Target: the MmcQ/YjbR family DNA-binding protein from Bacteria, possibly one domain of a longer chain: MTADDFRDLLLDFEGVVEGAHMGHPDFRLQGRIFASLMADGLRANVKLAPEEQAAFVDEAPVTFTPAAGAWGRQGWTAIQLPAAKDSAVRGACVLAWQAALAAPPRKPPRRRTSSARR
Starting binder, a 94-residue minibinder: MKEEARKYFEELEELLERVIRGEFTDEDADKFKFSLMYLQDFLPGDPDFEELTDIALEMLEEIEDGTYEENYEDFQREVRMFRRLLREVRRRNQ

Co-folded model of the target and the binder:
Amino acid sequence: MTADDFRDLLLDFEGVVEGAHMGHPDFRLQGRIFASLMADGLRANVKLAPEEQAAFVDEAPVTFTPAAGAWGRQGWTAIQLPAAKDSAVRGACVLAWQAALAAPPRKPPRRRTSSARR
Amino acid sequence: MKEEARKYFEELEELLERVIRGEFTDEDADKFKFSLMYLQDFLPGDPDFEELTDIALEMLEEIEDGTYEENYEDFQREVRMFRRLLREVRRRNQ
């Protein structure tokens, strides 16, 4: 799968819009980034529930790897697009999109008129 | 260090200034997370990168929850600790 194939796949999901940061495309649902592309055009990132991440990593550890550090522990998962079967990437993207739909709304910031904030 | 790595370090410093000034938005939180995530390509095997992500996650969760205001002194210590470690990593990888 190419980076363009990945982009087309993500944009076919309901409510998904493309953004960018520092030249990296990202894919957002309800204002939250749940997937992105690395600048090399060879790797993608998707946020999976940790149990789903573990399943993909276990089945195809060359293709699916946890992101570094705390990001990986939250479910951020790197995909090696050239090595990946299209069906596996599609399955991961469906689950990432479903996880993004299920995410709780962002809480409004709690504000005080204390000097510590201003 | 590649010119692209410099851009990520500078972006993170700018975002930390917004944290310090109390001007940090939800969009800034995503920028912070992904600037750090993308920076890892330029830091192969750096021993402190995982700690950077641990501190970053804690900071971002406290901002998202609004709990940073209830423990503001501790939050400010986290911000200073992150900045200090970030600058050490940058210096090490120049």
């Amino acid at each position: 799968m190419t980076a363009d194939d990945f982009r087309d796949l993500l944009l076919d999901f309901e409510g998904v819009v493309e953004g960018a940061h520092m030249g990296h495309p990202d894919f957002r649902l309800q204002g939250r980034i749940f997937a992105s592309l690395m600048a090399d055009g060879l790797r993608a990132n998707v946020k999976l529930a940790p149990e789903e991440q573990a399943a993909f990593v276990d089945e195809a550890p060359v293709t699916f790897t946890p992101a570094a550090g705390a990001w990986g522990r939250q479910g951020w998962t790197a995909i090696q697009l050239p090595a990946a079967k299209d069906s596996a990437v599609r399955g991961a993207c469906v689950l990432a999109w479903q996880a993004a739909l299920a995410a709780p709304p962002r809480k409004p910031p709690r504000r005080r008129t204390s000097s510590a904030r201003r | 260090m590649k010119e692209e790595a410099r851009k990520y370090f500078e972006e993170l410093e700018e975002l930390l200034e917004r944290v310090i000034r109390g001007e940090f938005t939800d969009e800034d939180a995503d920028k912070f997370k992904f600037s750090l995530m993308y920076l890892q390509d330029f830091l192969p095997g750096d021993p402190d990168f995982e700690e950077l992500t641990d501190i970053a996650l804690e900071m971002l969760e406290e901002i998202e929850d609004g709990t940073y205001e209830e423990n503001y002194e501790d939050f400010q210590r986290e911000v200073r600790m992150f900045r200090r470690l970030l600058r050490e990593v940058r210096r090490r990888n120049q």
The structures and every change in binding described here are computed predictions, not measurements.

## Round 1: p.Asp41Asn/p.Asp54Glu

Binding of the target by this binder after p.Asp41Asn/p.Asp54Glu is predicted to deteriorate sharply, so the baseline stays as it is. Asp41, on the binder's helix 2, forms a salt bridge with the target's Arg43; Asn41 loses it and only grazes the target's Met38. On helix 3, Glu54 keeps the salt bridge that Asp54 makes with the target's Arg73. Nearby, Thr53 loses its hydrogen bond to the backbone of the target's Ala70, and Phe49 and Ala56 lose their packing. The loss of charge at 41 probably hurts, but the two edits arrive together and their shares can't be separated.

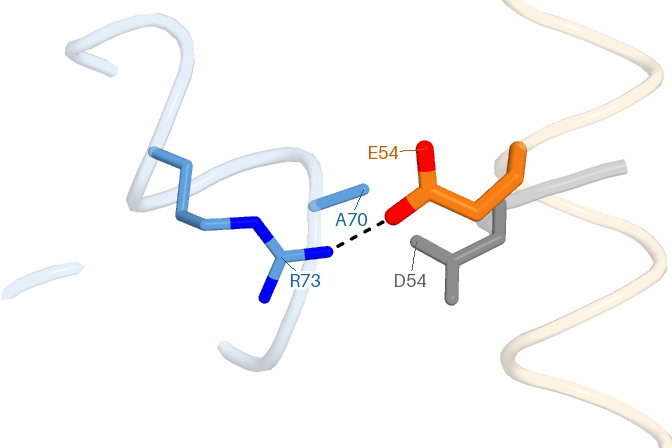
Close-up of p.Asp54Glu, with the old side chain in gray, the new one in orange and the target's Ala70 and Arg73 in blue. Each close-up shows one of several predicted models, with close polar atoms joined by dashes; the description keeps to bonds found in a majority of the models.

## Round 2: p.Tyr38Phe/p.Leu60Phe

Variant p.Tyr38Phe/p.Leu60Phe -> predicted affinity: a large loss. The baseline is kept. Tyr38, on helix 2, packs against the target's His24 and Met38 and hydrogen-bonds to its Ser36. Phe38 keeps the packing but, having no hydroxyl, drops the hydrogen bond. Leu60, on helix 3, has only a marginal contact with the target's Trp71, and Phe60 has no steady one. Losing the hydroxyl at 38 is a likely contributor, though the pairing leaves that unproven.

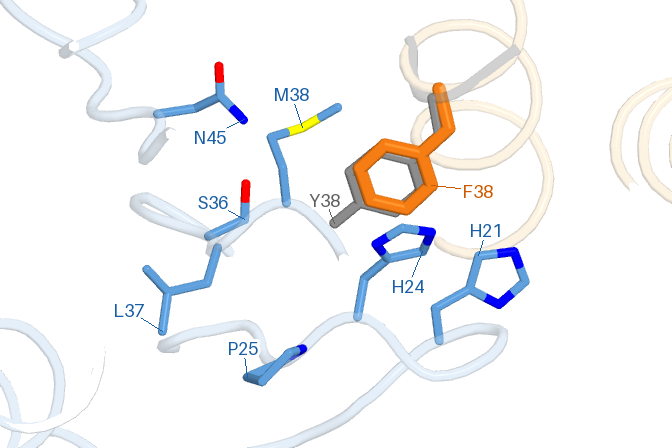
Close-up of p.Tyr38Phe, with the target's His21, His24, Pro25, Ser36, Leu37, Met38 and Asn45.

## Round 3: p.Phe34Val/p.Glu69Pro

The complex formed by the target and the binder bearing p.Phe34Val/p.Glu69Pro is likely much looser than with the baseline, which carries on unchanged. Phe34, on helix 2, packs on the target's Ile33 and Trp76. Glu69, in a loop, makes only slight contact with the target's Arg110. Neither Val34 nor Pro69 is placed with any certainty, so their new contacts can't be read. Valine is smaller than phenylalanine and probably fills the space beside Ile33 and Trp76 less well, but proline's part remains open.

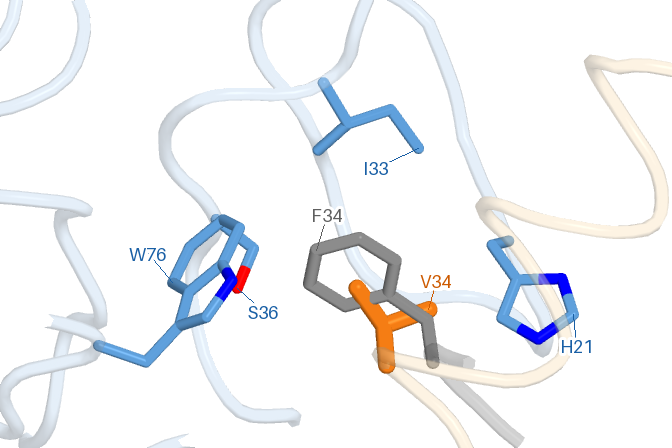
Close-up of p.Phe34Val, with the target's His21, Ile33, Ser36 and Trp76.

## Round 4: p.Phe34Tyr

p.Phe34Tyr is predicted to weaken binding to the target greatly, and the baseline holds. This edit stands alone, so the result belongs to position 34. Tyr34 still packs on the target's Ile33 and Trp76, just as Phe34 does. What changes lies around it: Glu11 loses packing on His21, Asp26 loses packing on Arg106, and Tyr38 loses its hydrogen bond to Ser36. Since tyrosine adds only a hydroxyl, a likely reason is that this mostly apolar spot has no good use for a polar group.

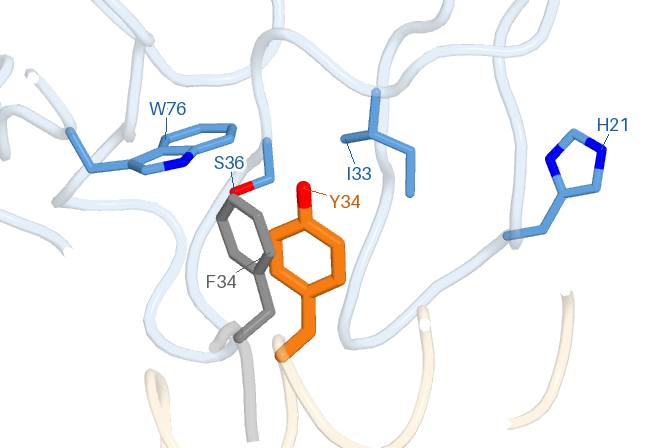
Close-up of p.Phe34Tyr, with the target's His21, Ile33, Ser36 and Trp76.

## Round 5: p.Glu50Met/p.Asp54Asn

Substitution set p.Glu50Met/p.Asp54Asn; predicted standing against the baseline: underperforms it, by a plain margin. The baseline remains. Both residues sit on helix 3, and in the baseline both form salt bridges with the target's Arg73. Met50 gives up that bridge and the packing on Gly69 for packing on Ala68; Asn54 keeps only a hydrogen bond to Arg73. The likely reason is that Arg73 loses both of its negatively charged partners. A new hydrogen bond from Gln40 to the backbone of Ala68 doesn't make up for it.

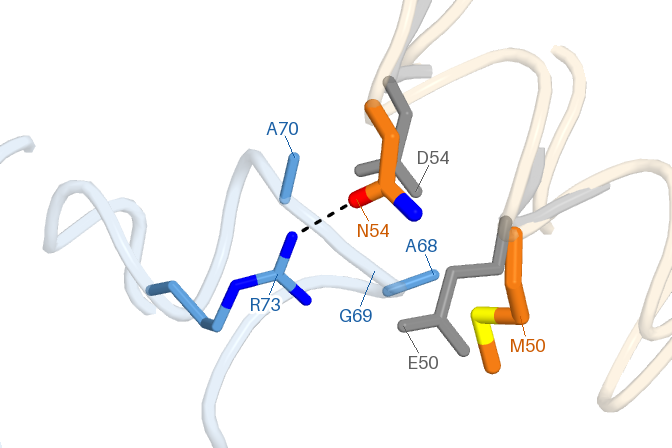
Close-up of p.Glu50Met/p.Asp54Asn, with the target's Ala68, Gly69, Ala70 and Arg73.

## Round 6: p.Lys33Met/p.Glu64Phe

Binding of the target by this binder after p.Lys33Met/p.Glu64Phe is predicted to improve, and both edits are carried into the baseline. Lys33, on helix 2, packs on the target's Trp71 but lies close to another positive charge, the target's Lys47. Met33 removes that clash of like charges and packs on both Trp71 and Trp76. On helix 3, Glu64 makes slight contact with Arg32 and Lys107, whereas Phe64 packs on Arg106. An uncharged, apolar side chain probably suits the tryptophans better than lysine does, but the gain belongs to the pair.

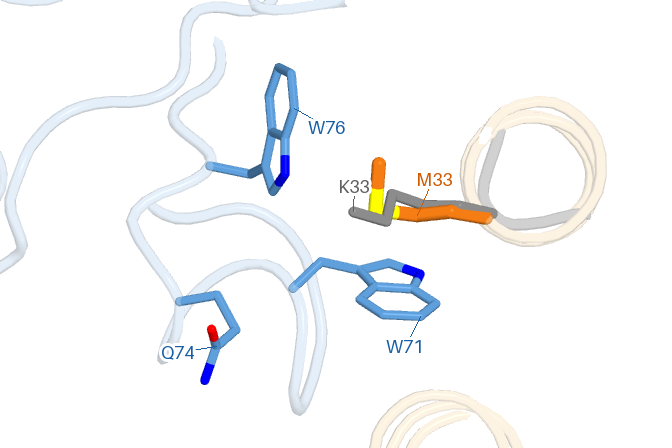
Close-up of p.Lys33Met, with the target's Trp71, Gln74 and Trp76.

## Round 7: p.Phe24Gln/p.Met33Phe

Variant p.Phe24Gln/p.Met33Phe -> predicted affinity: a large loss. The baseline keeps Phe24 and Met33. Phe24, in a loop, makes slight contact with the target's Pro109, and Gln24 makes no steady contact. Phe33 packs on the same Trp71 and Trp76 as Met33. Around it, Thr53 loses packing on Ala70, Ala56 loses packing on Trp71, and Tyr38 loses its hydrogen bond to Ser36. The bulkier ring at 33 may disturb these neighbors, but the edit at 24 can't be ruled out as the cause.

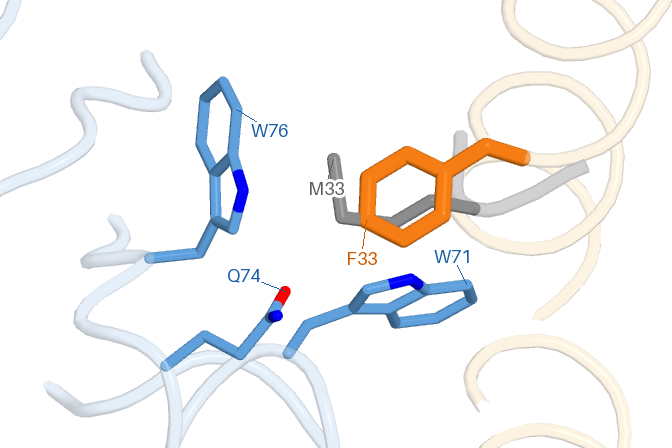
Close-up of p.Met33Phe, with the target's Trp71, Gln74 and Trp76.

## Round 8: p.Lys31Tyr

The complex formed by the target and the binder bearing p.Lys31Tyr is likely tighter than with the baseline, so Tyr31 joins it. Lys31, on helix 2, packs on the target's His21 and hydrogen-bonds to it through its own backbone. Tyr31 loses that backbone bond but keeps the packing, extends it to Ile33 and hydrogen-bonds to Arg28. A neutral aromatic residue probably fits better than lysine beside an arginine and an apolar isoleucine. Tyr8 also gains packing on His24, and Phe24 now packs on Pro109.

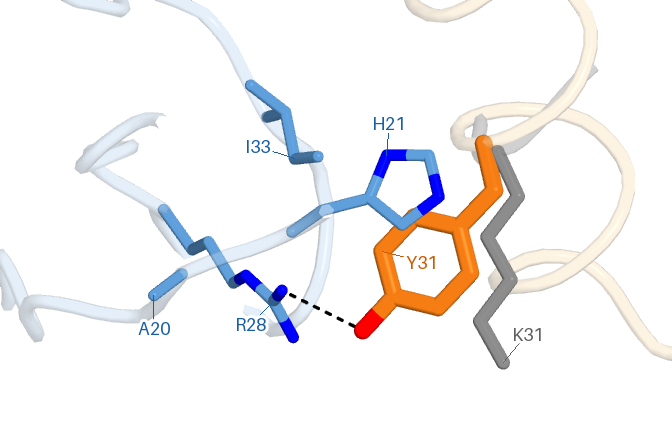
Close-up of p.Lys31Tyr, with the target's Ala20, His21, Arg28 and Ile33.

## Round 9: p.Arg21Tyr/p.Tyr38Thr

p.Arg21Tyr/p.Tyr38Thr is predicted to weaken binding to the target greatly, and the baseline stands. Arg21, on helix 1, has no steady contact with the target, and Tyr21 only grazes Thr113. At position 38, threonine still packs on His24 but loses the packing on Met38 and the hydrogen bond to Ser36. Thr38 is small and has no ring, which probably explains the lost contacts, though the edit at 21 shares the result.

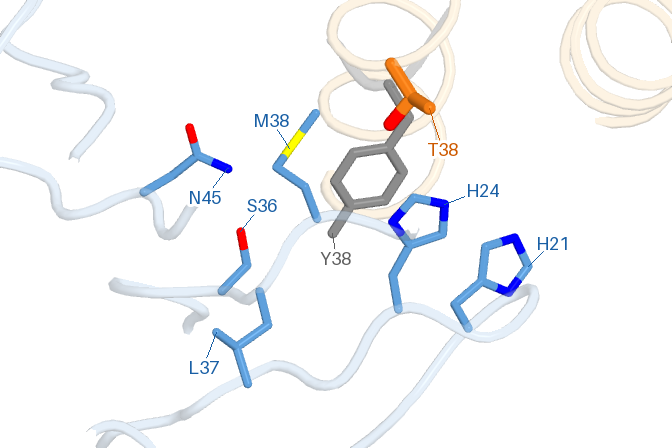
Close-up of p.Tyr38Thr, with the target's His21, His24, Ser36, Leu37, Met38 and Asn45.

## Round 10: p.Thr53Tyr

Substitution set p.Thr53Tyr; predicted standing against the baseline: underperforms it by a wide margin. Thr53 is retained. From helix 3, its side chain hydrogen-bonds to the backbone of the target's Ala70 and packs on Ala70 and Trp71. Tyr53 keeps only the packing on Trp71. Met37 also loses packing on Asn45, and Phe49 loses packing on Ala68. Tyrosine is probably too large to keep threonine's close contacts here.

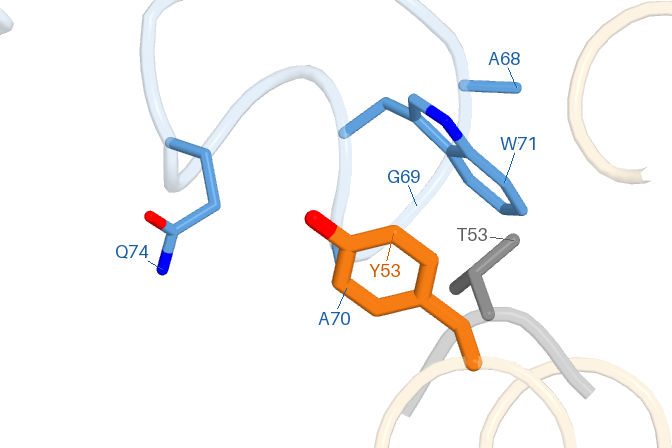
Close-up of p.Thr53Tyr, with the target's Ala68, Gly69, Ala70, Trp71 and Gln74.

## Round 11: p.Tyr8Ala/p.Asp41Glu

Binding of the target by this binder after p.Tyr8Ala/p.Asp41Glu is predicted to deteriorate sharply, leaving the baseline in place. Tyr8, on helix 1, packs on the target's Met22 and His24 and hydrogen-bonds to His24; Ala8 keeps only a trace of contact with Met22. Glu41 retains the salt bridge with Arg43 and adds packing on Met38. The contacts lost at 8 make the small alanine the likelier culprit, but the longer acid at 41 isn't cleared.

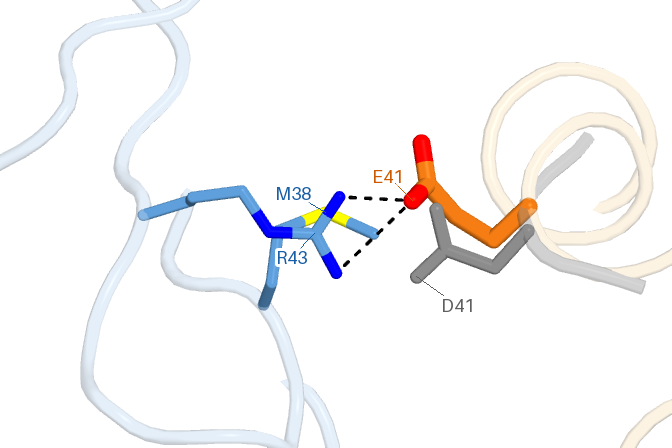
Close-up of p.Asp41Glu, with the target's Met38 and Arg43.

## Round 12: p.Ile63His/p.Tyr68Gly

Variant p.Ile63His/p.Tyr68Gly -> predicted affinity: a large loss. Neither edit is kept. Ile63, on helix 3, has slight contact with the target's Lys107, and His63 has no steady contact. In the loop that follows, Tyr68 hydrogen-bonds to the backbone of Arg110; Gly68 has no side chain to do so. The binder also shifts on the target, and Phe24, Tyr31 and Gln40 each lose packing. That shift blurs any assignment of blame.

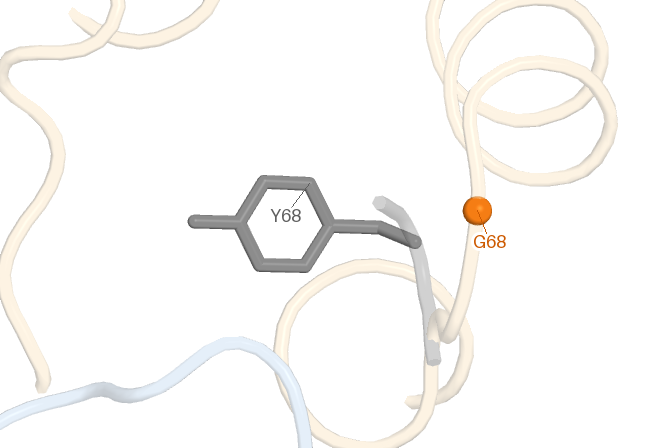
Close-up of p.Tyr68Gly, with the old binder laid onto the new pose and no target residue close enough to be drawn.

## Round 13: p.Leu57Phe

The complex formed by the target and the binder bearing p.Leu57Phe is likely looser than with the baseline, by a plain margin, so Leu57 stays. Both side chains, on helix 3, pack on the target's Ala70, Trp71 and Gln74. The contacts at 57 therefore don't explain the result. Elsewhere, Tyr8 loses packing on His24, Phe24 on Pro109 and Tyr31 on Ile33; the larger ring may cause this indirectly.

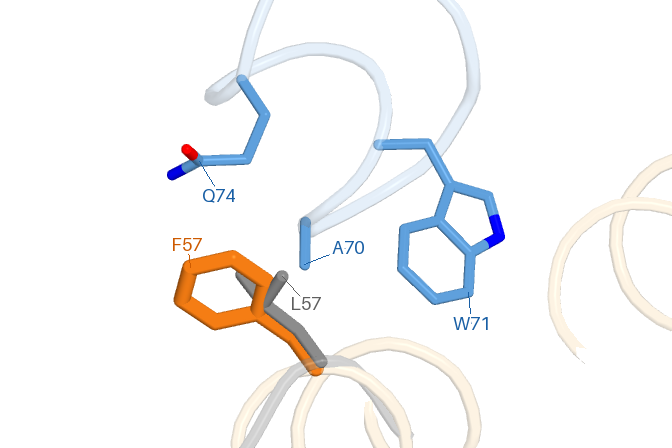
Close-up of p.Leu57Phe, with the target's Ala70, Trp71 and Gln74.

## Round 14: p.Glu27Asp

p.Glu27Asp is predicted to leave binding to the target about unchanged, and the baseline keeps Glu27. From helix 2, Glu27 forms a salt bridge with the target's Arg28. Asp27, one carbon shorter, only grazes Arg28 and Gly31, and Tyr31 loses packing on Ile33. The salt bridge probably adds little here, perhaps because Tyr31 also bonds to Arg28.

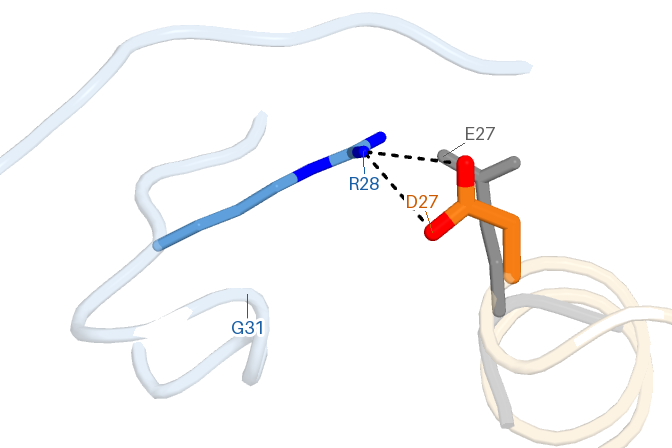
Close-up of p.Glu27Asp, with the target's Arg28 and Gly31.

## Round 15: p.Tyr38Glu

Substitution set p.Tyr38Glu; predicted standing against the baseline: underperforms it by a wide margin. Tyr38 stays, and this time no second edit clouds the result. Glu38 still packs on the target's His24 and Met38, adds Ala39 and hydrogen-bonds to that residue's backbone, but loses the bond to Ser36. New contacts don't rescue it. A charged, non-aromatic side chain is probably a poor substitute for tyrosine's ring and hydroxyl.

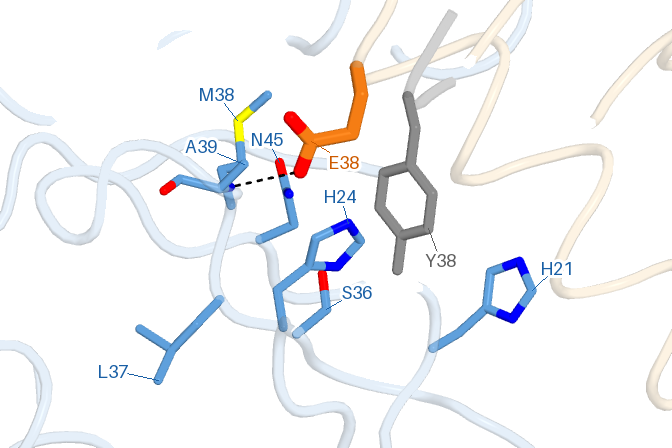
Close-up of p.Tyr38Glu, with the target's His21, His24, Ser36, Leu37, Met38, Ala39 and Asn45.

## Round 16: p.Val19Ile/p.Asp26Asn

Binding of the target by this binder after p.Val19Ile/p.Asp26Asn is predicted to improve, and both edits enter the baseline. Position 19, on helix 1, has no steady contact with the target before or after. On helix 2, Asp26 packs on the target's Pro109; Asn26 keeps that packing and its side chain hydrogen-bonds to the backbone of Lys107. Gln40 also gains a hydrogen bond to the backbone of Ala68. The new bond at 26 is a plausible reason, but the edits aren't tested apart.

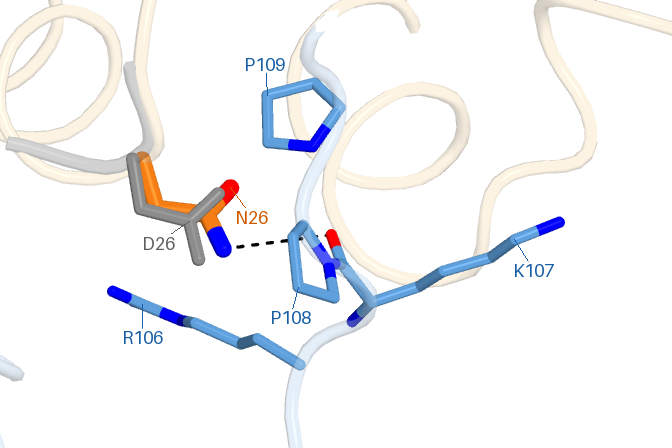
Close-up of p.Asp26Asn, with the target's Arg106, Lys107, Pro108 and Pro109.

## The final design

The best design is the one from this last round, carrying p.Val19Ile, p.Asp26Asn, p.Lys31Tyr, p.Lys33Met and p.Glu64Phe. It is predicted to bind far better than the start: MKEEARKYFEELEELLERIIRGEFTNEDADYFMFSLMYLQDFLPGDPDFEELTDIALEMLEEIFDGTYEENYEDFQREVRMFRRLLREVRRRNQ

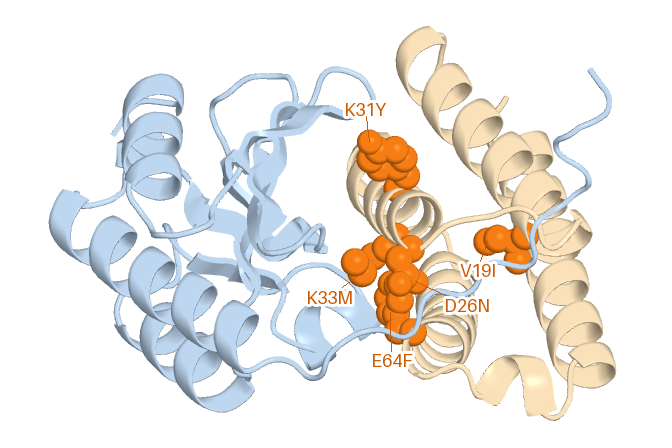
The whole final complex, with the target in pale blue, the binder in pale orange and the side chains that differ from the start as orange spheres.

## What this target wants from a binder

The predictions favor a binder whose helix 2 lays apolar and aromatic side chains along the target's Ile33, Trp71 and Trp76. Position 34 wants phenylalanine: tyrosine alone costs a great deal, and valine does badly in a pair. Position 33 favors methionine over lysine, which sits near Lys47, though both edits there come with partners. Position 31 favors tyrosine, which reaches His21, Arg28 and Ile33.

Position 38 calls for tyrosine, with its ring and hydroxyl together. Glutamate fails alone, and phenylalanine and threonine fail in pairs. Tyr8 looks worth keeping for His24, with less certainty.

On helix 3, threonine at 53 and leucine at 57 are favored over larger aromatics. Acids at 50 and 54 suit Arg73, and aspartate at 41 suits Arg43, although the evidence at all three comes from paired edits. Position 27 is more forgiving. Asn26 and Phe64 come with gains, but neither is isolated.

The predictions advise against placing positive charge near Lys47, adding polarity at position 34 or forcing bulk into positions 53 and 57. Nor does one new contact guarantee a gain: the hydrogen bond from Gln40 to Ala68 appears in weaker variants as well as in the final design.